# Tuning a nanobody against a bacterial DUF695 protein

The target is a bacterial DUF695 domain-containing protein.

Target sequence: MEQAVIVYLLLNGGQFGAPQERESIFVLEDRLEQVIRDTSVGEFDGDEFGEGKCILYLYGPDAERLFVAIEPVLKSSPVAAGGYAIKRFGEAADSGAKEVRVTW

Starting nanobody, numbered sequentially along its chain: QVQLVESGGGLVQAGGSLRLSCAASGFVSSIRSINWFRRAPGKEREFVAAISWIVDFTFYTDSVQGRFTISRDHAKNTVSLQMNSLRPEDTAVYYCAAKLKGQGNEYGYWGQGTRVTVSA

A model of the two together, with the target as the first chain:
Amino acid sequence: MEQAVIVYLLLNGGQFGAPQERESIFVLEDRLEQVIRDTSVGEFDGDEFGEGKCILYLYGPDAERLFVAIEPVLKSSPVAAGGYAIKRFGEAADSGAKEVRVTW
Amino acid sequence: QVQLVESGGGLVQAGGSLRLSCAASGFVSSIRSINWFRRAPGKEREFVAAISWIVDFTFYTDSVQGRFTISRDHAKNTVSLQMNSLRPEDTAVYYCAAKLKGQGNEYGYWGQGTRVTVSA
Repeated sequence: MEQAVIVYLLLNGGQFGAPQERESIFVLEDRLEQVIRDTSVGEFDGDEFGEGKCILYLYGPDAERLFVAIEPVLKSSPVAAGGYAIKRFGEAADSGAKEVRVTW
Repeated sequence: QVQLVESGGGLVQAGGSLRLSCAASGFVSSIRSINWFRRAPGKEREFVAAISWIVDFTFYTDSVQGRFTISRDHAKNTVSLQMNSLRPEDTAVYYCAAKLKGQGNEYGYWGQGTRVTVSA
């Protein structure tokens, strides 16, 4: 059963973020992908920019293990300050899946 | 494999409305998001709107903000683009495209397009 951690980052440079801000997020993405690969907790599936946010999509069999693995990276990344994540314990189409909001 | 088929295009006068539909079939469980793009004659394809298949998130290019509304129906595997207050500048072929899980930010599948013509 696929679970997820959906990370919401706040942008300061307009609807799509300033160029420097986007570059910092891409660095964060590389670090997230590396830690996820090293710990075999899931996969990083990409981003969406808009509405003054950047959304990062991460998937795995265990959203709790996935978040525990990535939390140190989020804490150490200035661009992630003020953001939050949703741990989803089920598939997107499952309207009954438990969701837990977390910060760092 | 995912297939996307657009429909709902046509001729409309400025100020009018159209509703486009994008029907997805095949391995639809692999869809992460669906986006609308458009290509006006002689121009490059440009982003119009996006909707996540996974979370409650939509966004629009500035020129359509407040006029266009994107929505989805998981039961029918469709995405719709309600286009209101249409302007001649909205004239284009409209395409839907899917980003798939496990393929990052690449659009893996595209529809053939539906033509929208807005007359003065």

Every structure and outcome here is a computed prediction, untested by experiment.

## G104N

If you tried G104N in the binder's CDR3, what would you anticipate? Essentially no change in predicted binding. Asparagine adds a polar side chain where glycine has none, but neither version can be placed reliably on the target, so there are no contacts to compare. The starting design remains the template, the best design so far and the one each new variant is made from.

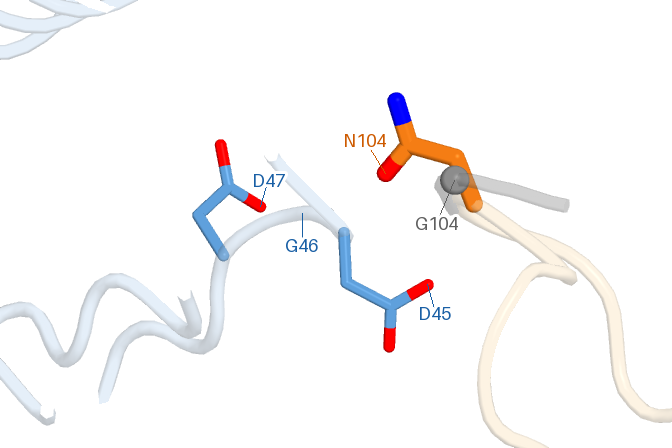
G104N near target D45, G46 and D47, with the old side chain gray, the new one orange and target residues blue. Dashes in these pictures mark polar contacts in a single prediction; the discussion ignores those that don't recur across predictions.

## N105G

Is N105G, one position further along CDR3, likely to be harmful? Yes, predicted binding declines. Glycine removes an amide and may loosen the loop, but with no dependable pose before or after, the cause stays open. The template keeps N105.

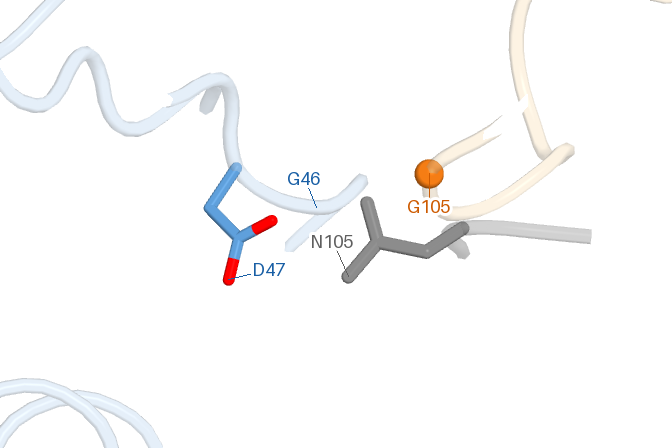
N105G beside target G46 and D47.

## K101I

Should K101I be avoided? No, it greatly boosts predicted binding. The nanobody now takes up a credible pose, with I101 of CDR3 resting against target Y59. Lysine is long, flexible and charged, and a compact hydrophobic side chain probably makes a better partner for this tyrosine ring. The variant becomes the template.

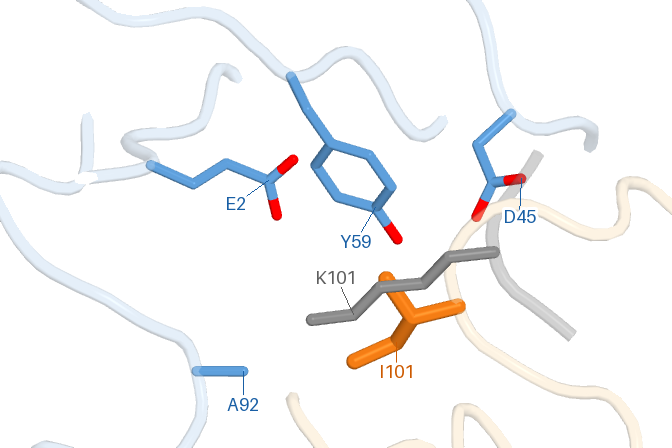
K101I with target E2, D45, Y59 and A92.

## F57W

What does F57W, in CDR2, do to recognition of the target? Recognition is predicted to suffer. Binder F57 lies against target G50, K53 and I55, whereas tryptophan keeps I55 and shifts to E48. Binder G104 gains a backbone hydrogen bond with target D45, but binder F59 loses target F49, and binder D62 loses its hydrogen bond to target Q15. The larger ring seems to disturb the fit beyond its own site, and F57 stays.

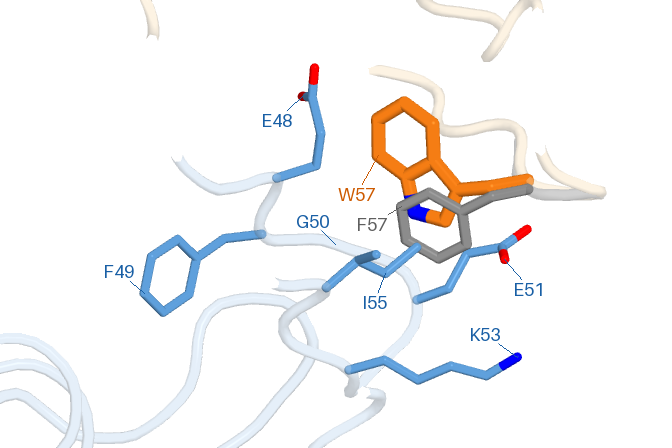
F57W among target E48, G50, K53 and I55.

## I101N

Does I101N help or hurt? It hurts predicted binding badly. The binder's isoleucine touches target Y59, and with asparagine there the complex no longer has a convincing arrangement. Asparagine is close to isoleucine in size but polar. Together with the result for lysine, this suggests that hydrophobic character matters here. The template retains I101.

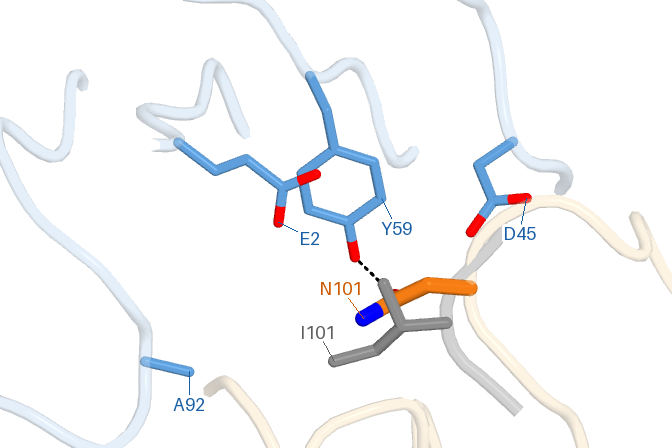
I101N with target E2, D45, Y59 and A92.

## N105G alongside I101

How would you characterise the impact of N105G on the bound state, now that the template carries I101? The modelled bound state is strongly destabilised. This time there are contacts to read: binder N105 hydrogen-bonds to the backbone and side chain of target D47. Glycine has no amide to do this, and the variant's placement becomes uncertain. N105 probably anchors CDR3, and it is kept.

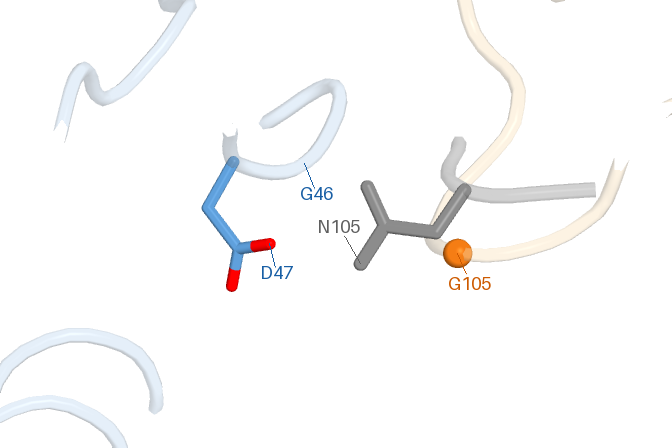
N105G laid onto the earlier design's pose, beside target G46 and D47.

## F57Y

What would you expect if you tried F57Y in the binder? A steep decline in predicted binding. Phenylalanine fits against target G50, K53 and I55, and although tyrosine adds only a hydroxyl, it leaves no reliable pose. There may be no room for that group, or no partner to compensate for burying it. The template is unchanged.

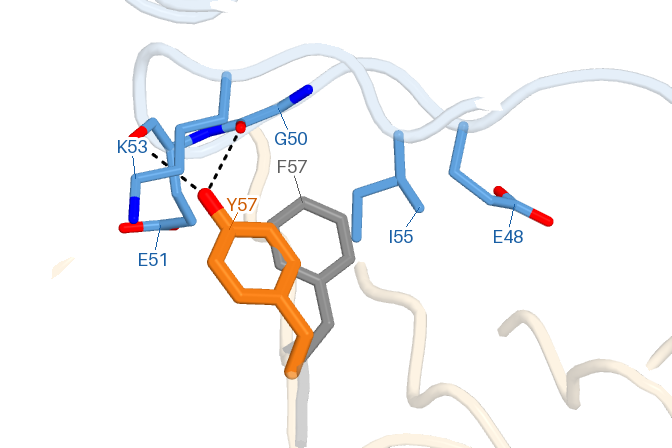
F57Y among target G50, E51, K53 and I55.

## I54L

Is I54L, in CDR2, likely to harm binding? Yes, binding is expected to weaken. Binder I54 sits against target Y57 and A92, while leucine only grazes these and target Y59 and R88. Binder S52 gains a hydrogen bond to target Y57, but binder V55 loses target I6 and binder F59 loses target E51. The two side chains are isomers, so the branch position appears to matter. I54 is retained.

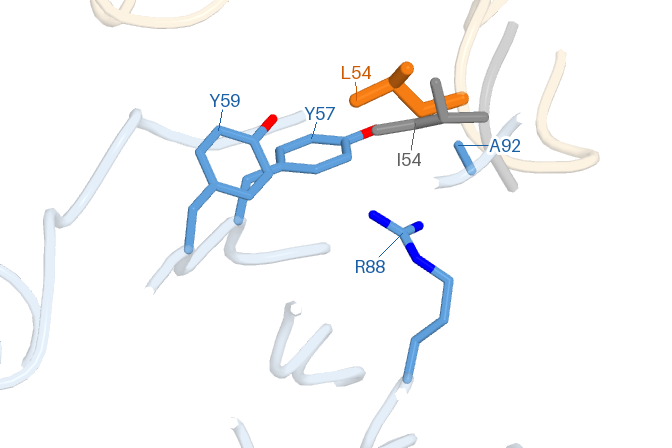
I54L with target Y57, Y59, R88 and A92.

## Q103G

Should you steer clear of Q103G in CDR3? No, it improves predicted binding. Glutamine and glycine alike hydrogen-bond to target D45 through their backbone, so the contacts do not explain the gain. Perhaps glycine lets the loop bend around that aspartate with less strain. Q103G joins K101I in the template.

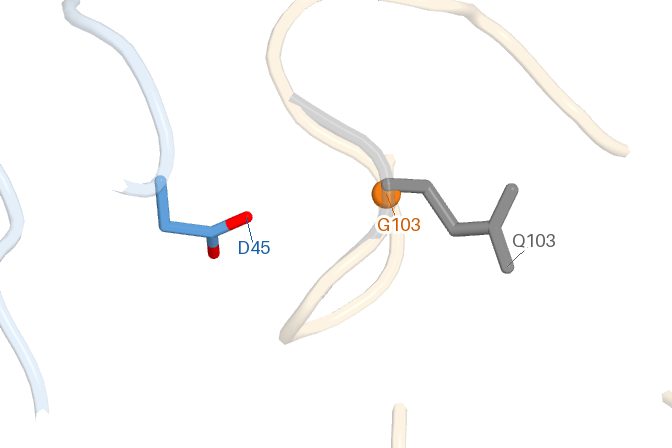
Q103G beside target D45.

## V55G

How well does the binder recognise the target after V55G? Predicted recognition suffers severely. Binder V55, in CDR2, makes hydrophobic contact with target I6 and Y57, and the glycine variant finds no well-defined position. Lost packing and a floppier loop could each contribute. The template keeps its valine.

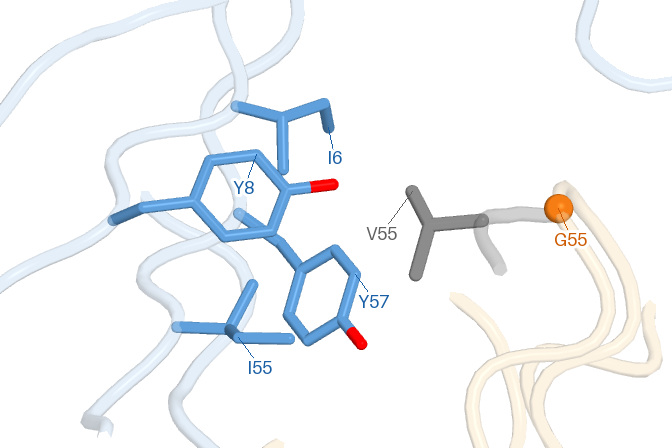
V55G laid onto the earlier design's pose, with target I6, Y8, I55 and Y57.

## T58S

Does T58S help or hurt? It helps predicted binding. This CDR2 residue only brushes target E51, whether it is threonine or serine. The mutation keeps the hydroxyl and removes a methyl group, while binder V55 loses its contact with target Y57. None of this accounts for the improvement. T58S is carried into the template.

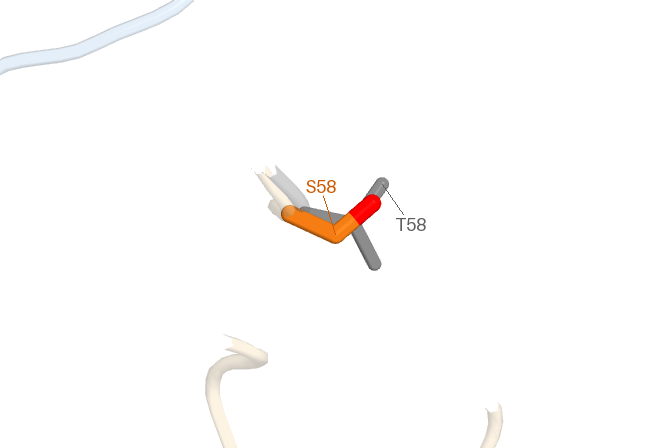
T58S, with no target residue close enough to be drawn.

## S52N

How would you describe the effect of S52N on the bound state? It is predicted to be destabilised. Binder S52, in CDR2, hardly reaches target E48 and Y57, while the longer asparagine hydrogen-bonds to each. However, binder R32 loses its hydrogen bond to the backbone of target D47. New hydrogen bonds must repay the cost of shedding water and shifting neighbours, and these may fall short. S52 stays.

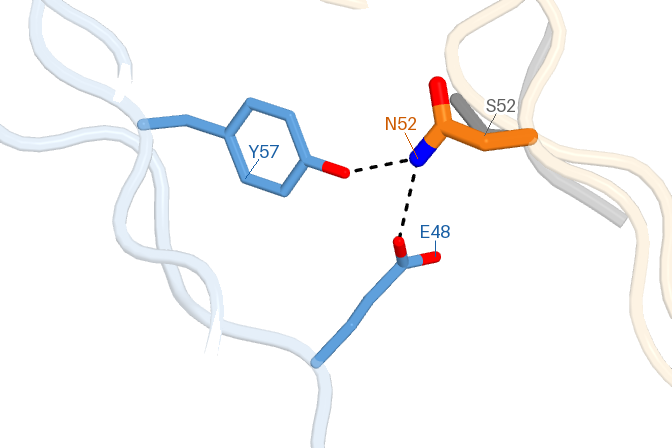
S52N with target E48 and Y57.

## G102R

If you put G102R into CDR3, what outcome would you anticipate? Essentially no change in computed binding. Arginine preserves glycine's backbone hydrogen bond to target D45, forms salt bridges with target E2 and E43, and leans on target E43 and Y59. Meanwhile, binder R32 loses its hydrogen bond to the backbone of target D45. That loss and the cost of ordering a long side chain may cancel the gains. The template keeps G102.

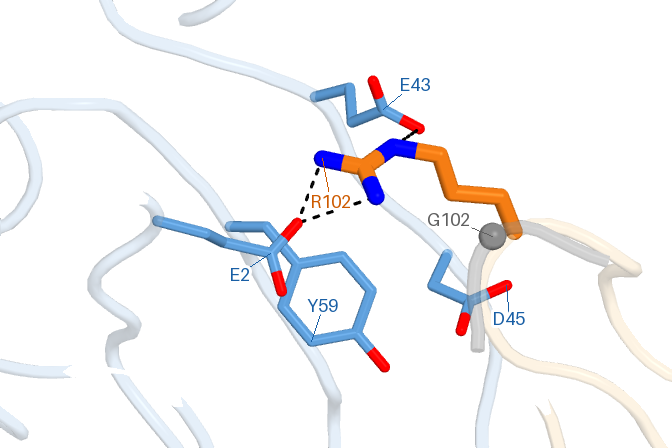
G102R with target E2, E43, D45 and Y59.

## G102Y

Is G102Y likely to be harmful? No, it is predicted to be about neutral. The backbone hydrogen bond to target D45 persists, and tyrosine hydrogen-bonds to target E2 while lying against E2, E43 and Y59. Binder G104 also gains a backbone hydrogen bond with target D45. Since glycine, arginine and tyrosine fare alike, the backbone probably does the useful work here. This mutation is not adopted.

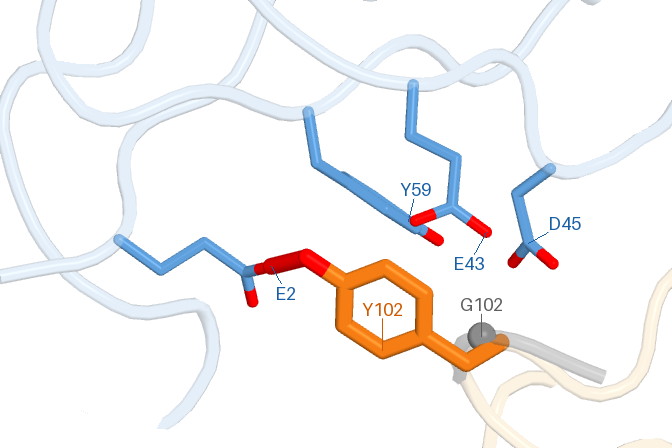
G102Y with target E2, E43, D45 and Y59.

## N105F

Should N105F be avoided? Yes, predicted binding drops sharply. A phenyl ring cannot reproduce the hydrogen bonds from binder N105 to target D47, and no trustworthy pose remains. Both tiny glycine and bulky phenylalanine do poorly here, which points to a need for the polar amide. The template holds on to N105.

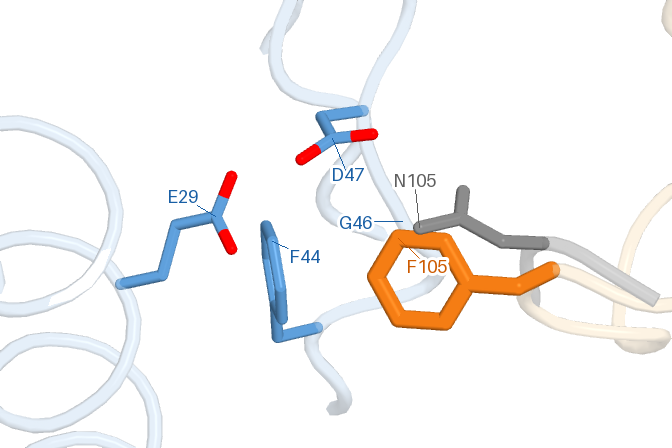
N105F with target E29, F44, G46 and D47.

## F57I

What happens to recognition with F57I in the binder? It is predicted to become far poorer. In the current template, F57 spans target G50, E51, K53 and I55, whereas the isoleucine variant cannot be placed with confidence. Hydrophobicity alone seems insufficient, as a branched chain probably cannot cover the surface that a flat ring does. F57 remains.

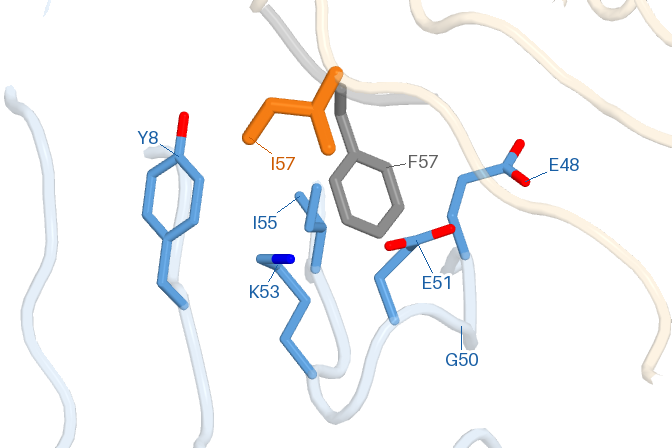
F57I among target G50, E51, K53 and I55.

## I54L alongside S58 and G103

With S58 and G103 in the template, does I54L help or hurt? It again hurts predicted binding. This time leucine keeps isoleucine's contacts with target Y57 and A92 and adds target Y59, so lost contacts cannot explain the decline. Isoleucine's branch next to the backbone may suit the shape of CDR2 better in both templates. I54 stays.

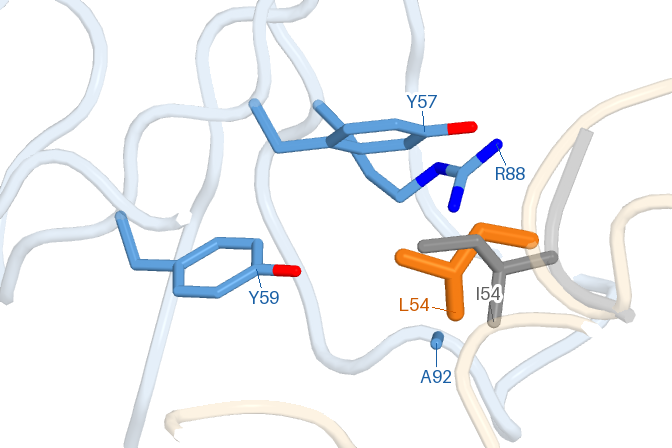
I54L with target Y57, Y59, R88 and A92.

## The design with T58S, K101I and Q103G

The best design overall carries T58S, K101I and Q103G. It is predicted to bind far better than the starting nanobody, although confidence in its modelled interface is only moderate.

Final sequence: QVQLVESGGGLVQAGGSLRLSCAASGFVSSIRSINWFRRAPGKEREFVAAISWIVDFSFYTDSVQGRFTISRDHAKNTVSLQMNSLRPEDTAVYYCAAKLIGGGNEYGYWGQGTRVTVSA

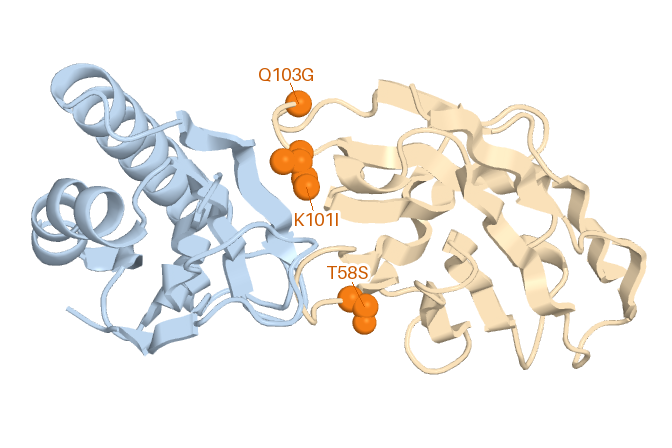
The final complex, with the target pale blue, the binder pale orange and the side chains that differ from the start as orange spheres.

## What this target wants from a binder

The predictions favor hydrophobic side chains of particular shapes against the target's strands and adjoining loops. Binder I101 meets target Y59, binder I54 meets target Y57 and A92, and binder V55 meets target I6. At binder position 57, a plain phenyl ring suits target G50, E51, K53 and I55 better than any replacement tried.

At the acidic stretch from target D45 to E48, they favor hydrogen bonding. The backbones of binder G102, G103 and G104 engage D45, and the amide of binder N105 holds D47. Glycine is preferred to glutamine at binder position 103, and serine to threonine at 58, while 102 accepts large side chains without clear benefit.

Other modelled contacts come from positions that no variant probes. Binder R32 forms a salt bridge with target D45, hydrogen-bonds to the target backbone at D45 and D47, and rests on target Y57. Binder S33 hydrogen-bonds to target E48, binder F59 covers target F16 and F49 to E51, and framework residues Y60 and D62 hydrogen-bond to target Q15.

In the binder, the predictions argue against lysine or asparagine at 101, glycine or phenylalanine at 105, glycine at 55, leucine at 54, asparagine at 52, and tryptophan, tyrosine or isoleucine at 57. They favor preserving shape and existing hydrogen bonds over simply adding contacts.